# Shaping a Minibinder Against a Staphylococcal Thioredoxin Domain

Let's begin with the surface that the binder covered. It belongs to a thioredoxin domain-containing protein from Staphylococcus, and it is built mostly from loops, with parts of helices alongside. It offers a cysteine, neighboring leucines, some exposed backbone and several acidic side chains.

Here is the target sequence: MKHLTYKYLLVVLLLTMGFFSACDNKEKKHEIIAYVDFKCPHCKKFDENIMSKISKSYIDTDKATVTYVNAALLGDESQLGSAASHAVKDMAPEKYLEFKSAIFKHQGPISEMWLTEAFLDKEIDKLKLNEKVTRLIKKAYKDKDSQAWKDMKADQKRIEKEKIEEIPSIKIDGKLAKNVHDYEHIQSLLNK

And here is the starting design, a minibinder of 64 residues: MDLFQKFFNELLEDLSPGGHIRISKSEVEKRFRKKFKKFAKKHGLSDEDREEYKRKTLEQMGYN

This is the structural model for those sequences.
């Protein structure tokens, strides 16, 4: 019976060591909220020069979480792009950041009509999802009564409620950062 | 391109200086009044057209 007692002692010890490691892993992560619009040229620069680096250093390493709020305030095209991104987030969440980055990468001029259904269907096809999921995403973002459009409108309401007055904007741990185009400034806030 | 869409695109450009786009409803309405005054003179638009353009602008920008 002494042999069984030692086995239970080892199991309890291993469980408590695992519990202490889990408690250490509960140390505070940073919360990042990015406010962007797919039609905004400054938001393209922000995504490519700032958010890409934040993703590599803090998101991919589980040091921060990110929420993108798609303002959808720059016309019908920005609403359509936001609805498409919400449809991808809902039905293929593992492809969401790839899809968002692809839209910014291929952004046309703000004064031209480029963020179309044809453009979005092409970017969705590039995600290489199965045929049924691809069709469901394409159907959802084209249906103004869908959950994707409700989520787009919720982002518009969130922008107004939080009194976000310009895009791009970034909140780190609930505070608007200054100099959103200065990576060293943003990095300093994430290293506290 | 229809005349309203041309107006809206010009307004977006006016909202875009300085590394960001200004999106608050009050700033949009302020810039709308200034832009519409010049645009209406150029294109012969009336006060009735102003109210329609304001409604469409706010709708396009997700306000009301």
């Amino acid at each position: 019976m002494k042999h069984l007692t030692y086995k239970y002692l080892l199991v309890v010890l291993l469980l408590t060591m695992g519990f202490f490691s889990a408690c250490d892993n509960k140390e505070k992560k940073h919360e990042i909220i990015a406010y962007v619009d797919f039609k905004c040229p400054h938001c393209k620069k922000f995504d490519e020069n700032i958010m890409s680096k934040i993703s590599k250093s803090y998101i991919d390493t589980d040091k921060a979480t990110v929420t993108y709020v798609n303002a959808a305030l720059l016309g019908d095209e920005s609403q359509l792009g936001s609805a498409a991104s919400h449809a991808v987030k809902d039905m293929a969440p593992e492809k969401y950041l790839e899809f968002k980055s692809a839209i910014f990468k291929h952004q046309g001029p703000i004064s031209e009509m480029w963020l179309t259904e044809a453009f979005l269907d092409k970017e969705i096809d590039k995600l290489k999802l199965n045929e049924k999921v691809t069709r469901l995403i394409k159907k959802a973002y084209k249906d103004k009564d869908s959950q994707a459009w409700k989520d787009m409108k919720a982002d518009q309401k969130r922008i107004e409620k939080e009194k976000i007055e310009e895009i791009p904007s970034i909140k780190i741990d609930g505070k608007l950062a200054k100099n959103v185009h200065d990576y060293e400034h943003i990095q300093s806030l994430l290293n506290k | 391109m229809d005349l309203f869409q041309k107006f809206f695109n010009e307004l977006l450009e006016d909202l875009s200086p300085g590394g960001h786009i200004r999106i608050s409803k009050s700033e949009v309405e302020k810039r709308f009044r200034k832009k519409f005054k010049k645009f209406a003179k150029k294109h012969g638009l009336s006060d009735e057209d102003r109210e329609e353009y304001k409604r469409k602008t706010l709708e396009q920008m997700g306000y009301n």

Every gain, loss or tie that I describe was a computational estimate, as was every structure, and none was measured. A script chose the mutations and applied each set to the best design so far, which I'll call the baseline.

In the starting model, the binder's first helix laid F8 and L12 against target L74, and N9 against target S111. The loop after it ran along target E165 to I167, with binder I21 and I23 forming backbone hydrogen bonds there. From the third helix, Q60 and M61 met the target between L73 and D76.

## The binding loop and the first helix

The first design combined M1F, E13H and I21Y. All told, this variant was predicted to bind the target far more weakly. Binder I21 had rested against target C40 and L74 while its backbone bonded to target I167. Binder M1 had made no lasting contact, and E13 had only grazed target S111. The mutant could not be placed reliably, so there were no new contacts to read. My guess is that tyrosine was too bulky for the isoleucine's site.

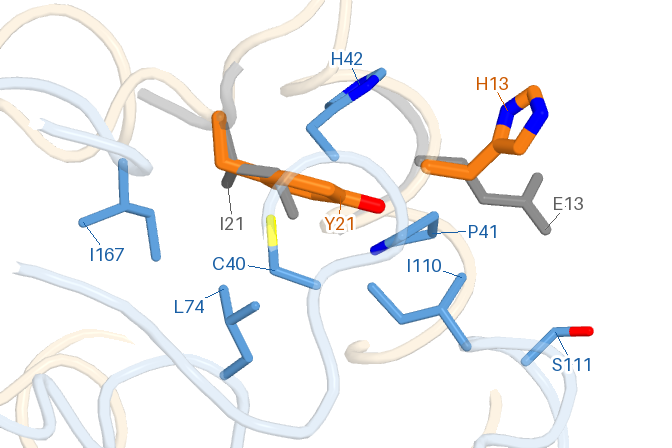
Binder mutations I21Y and E13H with target C40, L74, S111 and I167; old side chains are gray, new ones orange and target residues blue. In every panel, a dashed line is a polar contact in that particular model; a bond that most other predictions lack is treated as absent in the text.

Next, the binder received F8H, E13A and I21S. The computed outcome for binding was a steep decline. Serine at 21 kept the backbone bond and the contact with target C40, but no longer reached target L74. Histidine at 8 only brushed target L74 and G75, where phenylalanine had sat snugly. Alanine at 13 had no stable partner, and binder Q60 lost its bond to the backbone of target D76. Stripping nonpolar cover from the target's leucine was a plausible cause.

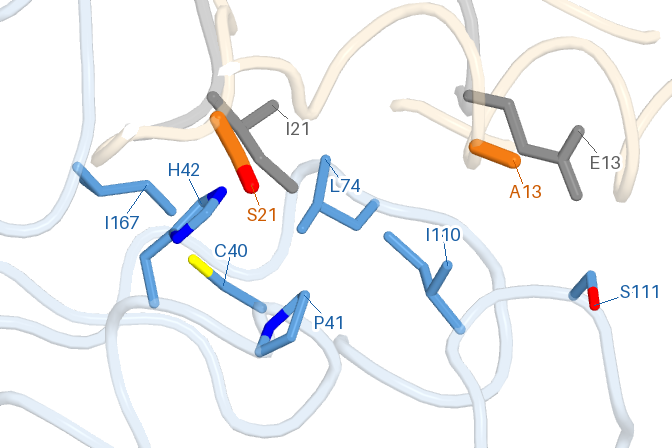
Binder mutations I21S and E13A, shown with target C40, L74, S111 and I167.

Applied to the baseline, M1F, S16G and H20N disfavored binding in the prediction. Position 1 again stayed out of the interface. Asparagine at 20 hydrogen-bonded to target E166, as histidine had, but lacked the ring's packing. Glycine at 16 lost the backbone bond to target H42. Binder G19 also gave up its bond to target H181, and binder Q60 its packing against target G75, although binder E13 settled onto target S111. Glycine's flexibility may have loosened the loop.

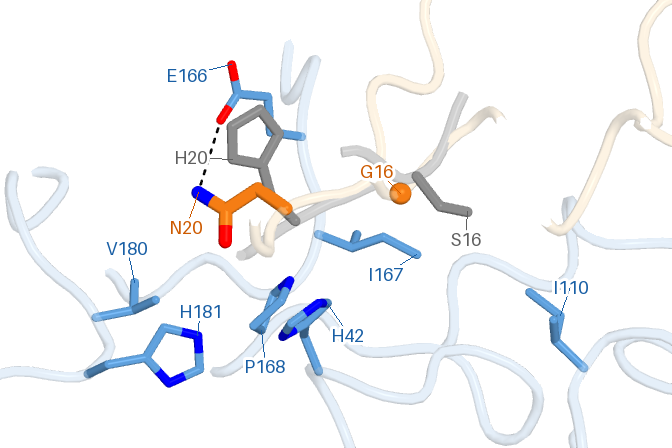
Binder mutations H20N and S16G beside target H42, E166, V180 and H181.

What about H20V, I21V and K34A? Against the target, this variant was predicted to perform about on par with the baseline, and it was not kept. Valine at 21 preserved the isoleucine's contacts with target C40, L74 and I167. Valine at 20 gave up the hydrogen bond to target E166 but lay against both E166 and I167, while position 34, on the second helix, stayed clear of the target. A smaller branched hydrocarbon thus seemed acceptable at 21.

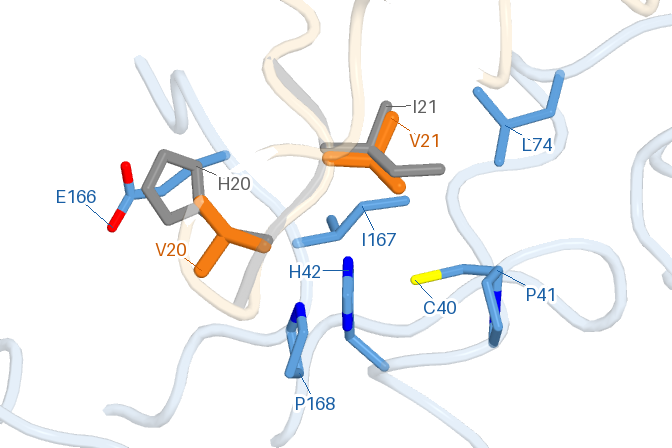
Binder mutations I21V and H20V with target C40, L74, E166 and I167.

Then came L12S, I21L and G62I. Taken together, they gave weaker modelled binding. Leucine at 21 retained the old contacts and added packing against target I167, and isoleucine at 62 leaned on target L73 and Q156, which glycine had scarcely reached. But serine at 12 lost target L74, holding only I110, and the bonds from binder N9 and Q60 to the backbones of target S111 and D76 disappeared. Those losses apparently outweighed the new packing.

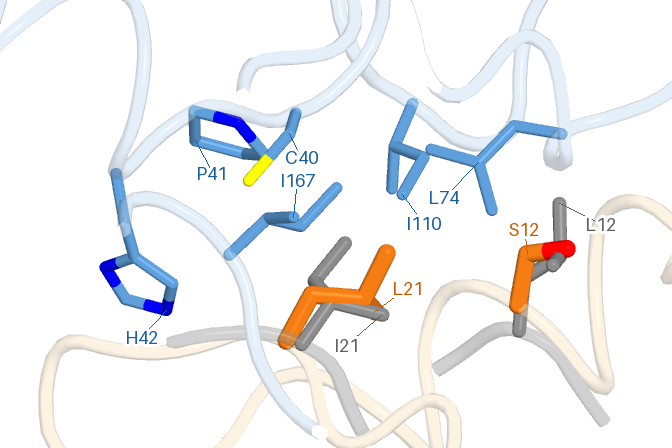
Binder mutations I21L and L12S near target C40, L74, I110 and I167.

Another design introduced F8I, S16A and I21Q. The predicted result was a large drop in binding. No trustworthy arrangement of the complex emerged, so I can reason only from what was replaced: the ring against target L74 and G75, the serine beside target H42, and the isoleucine against target C40 and L74. Burying a polar amide without a partner is costly, which made glutamine one suspect.

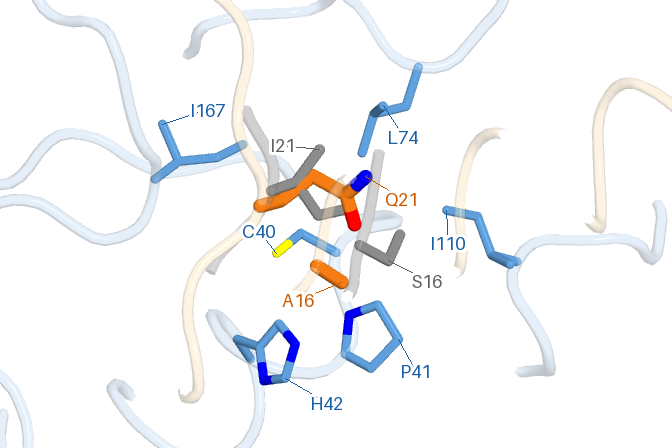
Binder mutations I21Q and S16A, with target C40, H42, L74 and I167.

Made on the baseline, F8R, I23K and E59V strongly disfavored predicted binding. Here too, the binder's position was uncertain. Binder I23 had nestled among target L73, E165, E166 and I167, whereas binder E59 had merely skimmed target Q79. You might expect lysine to suit those glutamates, but both it and the arginine at 8 put charge where nonpolar side chains had packed, and that probably carried a penalty.

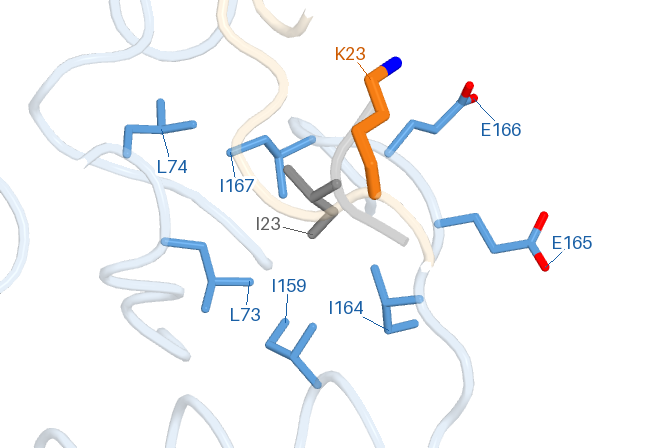
Binder mutation I23K laid onto the earlier design's pose, among target L73, L74, E165, E166 and I167.

## The third helix and the edges of the loop

The next variant carried F8K, H20Y and Q60L. Against the target, it was computed to perform worse than the baseline. Tyrosine at 20 lay against target E166 and reached V180, though without the histidine's hydrogen bond. Lysine at 8 fell away from the target, and binder S16 lost its bond to target H42. Glutamine at 60 had bonded to target G75 and D76, whereas leucine made only glancing contacts. With so much lost, any value in the tyrosine could have been hidden.

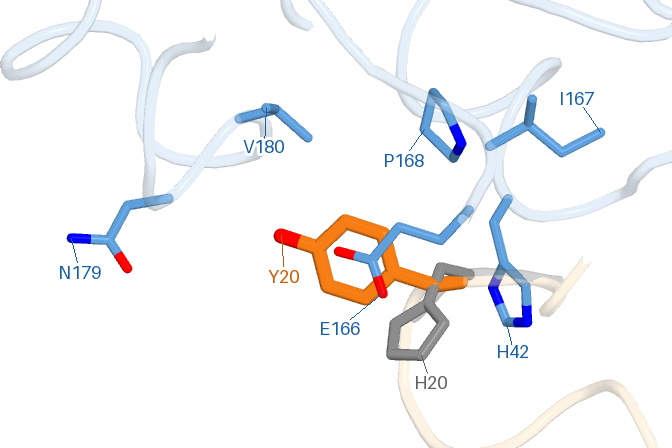
Binder mutation H20Y alongside target E166, I167, P168 and V180.

Q60M was then tried alone. Overall, the variant was expected to bind much as before, so glutamine stayed. Methionine dropped the hydrogen bonds to target D76, yet kept both the packing and the backbone bond with target G75. That suggested that the bonds to D76 were dispensable, perhaps because water could satisfy the aspartate just as well.

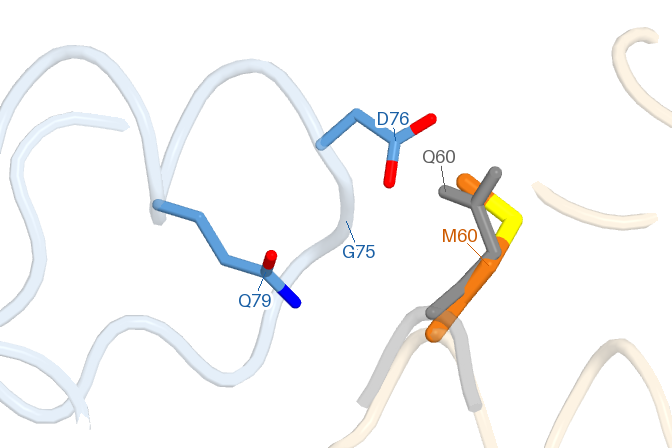
Binder mutation Q60M with target G75, D76 and Q79.

The binder was next changed by E13D, S24T and Q60V. The outcome for modelled binding was a decline. Aspartate at 13 remained on the fringe, and threonine at 24 touched target E165 as serine had. Valine at 60 still met target G75, but lost the backbone bond to it along with the bonds to D76. Binder R22 gained salt bridges to target E165 and E166, which did not rescue the design. Valine is a poor helix former, and it may have disturbed the backbone geometry that methionine preserved.

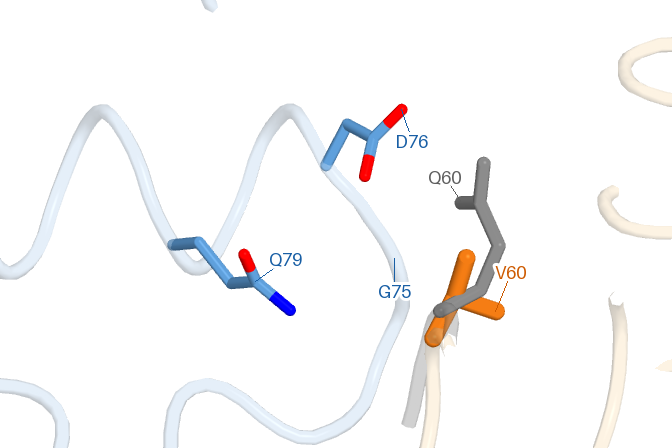
Binder mutation Q60V next to target G75, D76 and Q79.

## The helices at the rim

Applied to the baseline, N9F favored binding in the calculation, and this design became the new baseline. Asparagine had touched target S111 and hydrogen-bonded to its backbone. Phenylalanine gave up that bond and spread across target S111, E112 and M113. Because the mutation came alone, it earned the credit. The likely reason was that a broad ring, reaching a methionine, buried enough surface to outweigh one polar bond.

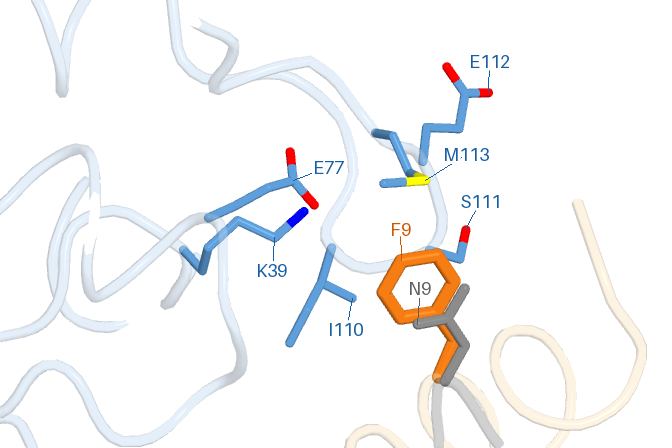
Binder mutation N9F with target I110, S111, E112 and M113.

With F9 in place, the E59D variant performed roughly level with the baseline in predicted binding, and it was set aside. Either acid made only passing contact with target Q79. Binder Q60 lost a hydrogen bond to target D76, another hint that this bond counted for little.

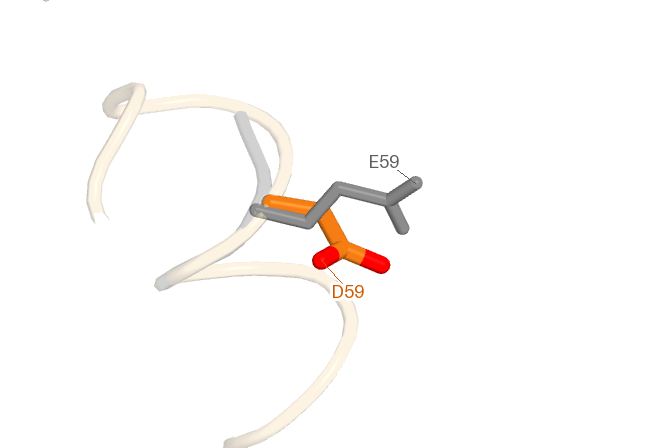
Binder mutation E59D, with no target residue near enough to be drawn.

## The acidic stretch and the leucine patch

Now consider H20V, I21L and I23H. All told, this variant bound far more weakly in the model. Valine at 20 still met target E166, and leucine at 21 kept its partners. Histidine at 23 retained the isoleucine's contacts and even bonded to the backbone of target I164, so the local contacts did not explain the drop. Farther off, binder S16 gained contact with target H42, binder F9 traded target E112 for I110, and binder F8 lifted off target L74 and G75. That shift, or the cost of burying a polar ring, may have been responsible.

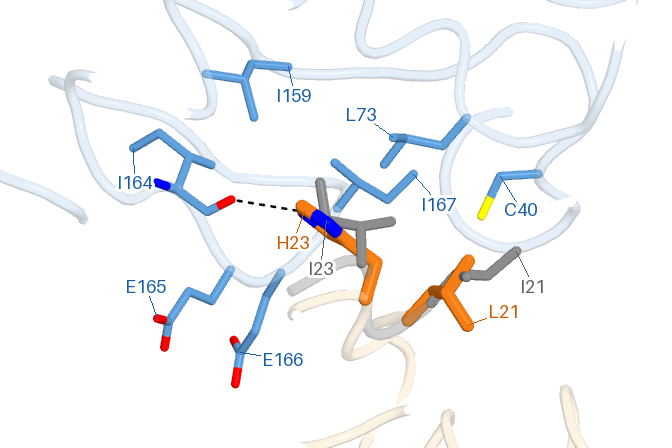
Binder mutations I23H and I21L among target C40, L73, I164, E165 and I167.

Another set of mutations was P17I, H20F and S24K. The predicted outcome for binding was an improvement, and all three entered the baseline. Histidine at 20 had been touching only target E166, but phenylalanine extended across E166, I167, P168 and V180. Lysine at 24 kept the serine's contact with target E165 and added a salt bridge and a backbone bond to it. Position 17 made no lasting contact before or after. Nearby, binder I23 reached target I164, and binder S16 bonded to target H42 through its side chain in place of its backbone. Both the nonpolar cover and the charge pairing looked helpful, though neither was tested alone.

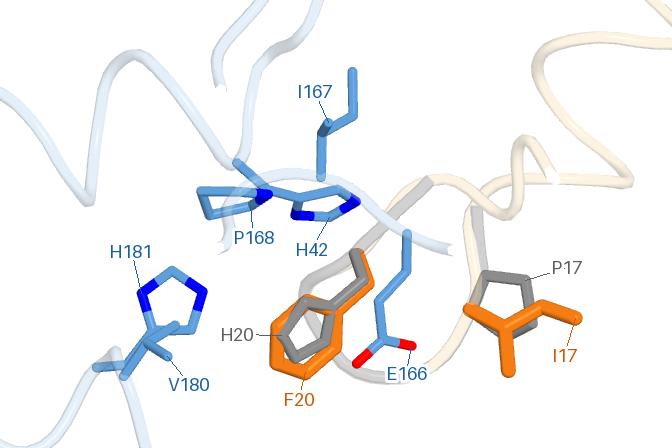
Binder mutations H20F and P17I, shown with target E166, I167, P168 and V180.

Introduced into that baseline, L12R, K24R and M61F were computed to disfavor binding heavily. Arginine at 12 bonded to the backbones of target L74 and I110, but it lost the leucine's packing against L74 and brought positive charge close to target K39. Arginine at 24 kept the salt bridge to target E165 without the backbone bond. Phenylalanine at 61 met target L73 as methionine had, while binder F9 slipped off target E112 and M113. I suspect position 12 most, given the likely repulsion and the lost packing.

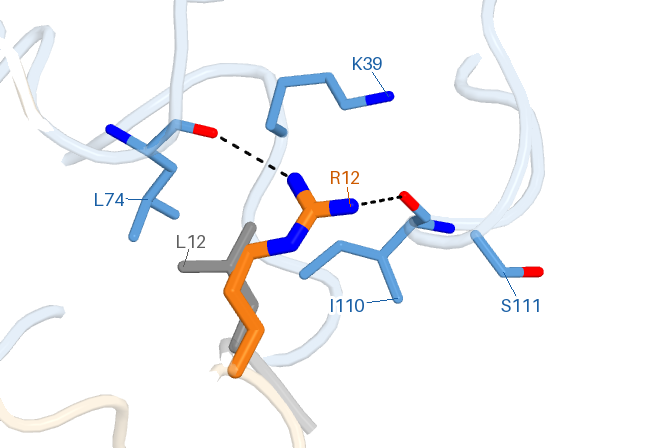
Binder mutation L12R beside target K39, L74, I110 and S111.

## The interface as a whole

The best design carried N9F, P17I, H20F and S24K. It was predicted to bind far better than the starting design, and its interface was modelled with confidence.

Here is its sequence: MDLFQKFFFELLEDLSIGGFIRIKKSEVEKRFRKKFKKFAKKHGLSDEDREEYKRKTLEQMGYN

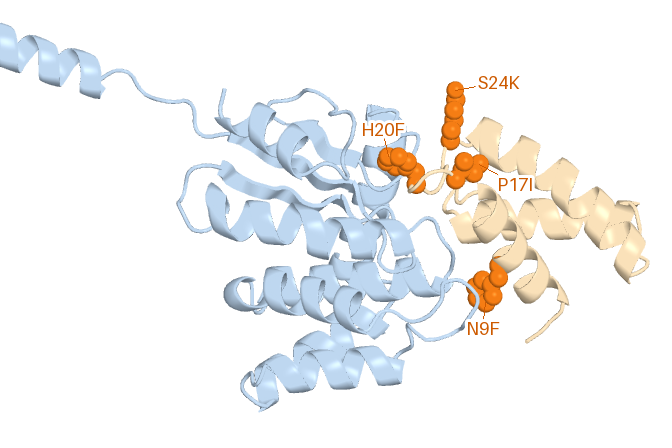
The whole final complex, with the target pale blue, the binder pale orange and the side chains changed by N9F, P17I, H20F and S24K as orange spheres.

So what did this target want? Bearing in mind that most mutations came in groups, the predictions favored a nonpolar core: binder F8 and L12 over target L74, isoleucine or valine at 21 against target C40 and L74, and isoleucine at 23 beside target L73. They also favored keeping the backbone bonds to target E165, I167 and G75, with either glutamine or methionine serving at binder position 60.

Around that core, they favored phenylalanine at 9, reaching target M113, and a loop combining phenylalanine at 20, over target P168 and V180, with lysine at 24, facing target E165. The designs predicted to bind most poorly put polar or charged side chains at binder positions 8, 12, 21 or 23, or a bulky tyrosine at 21. Those are the choices I would avoid, even when they offer an extra hydrogen bond.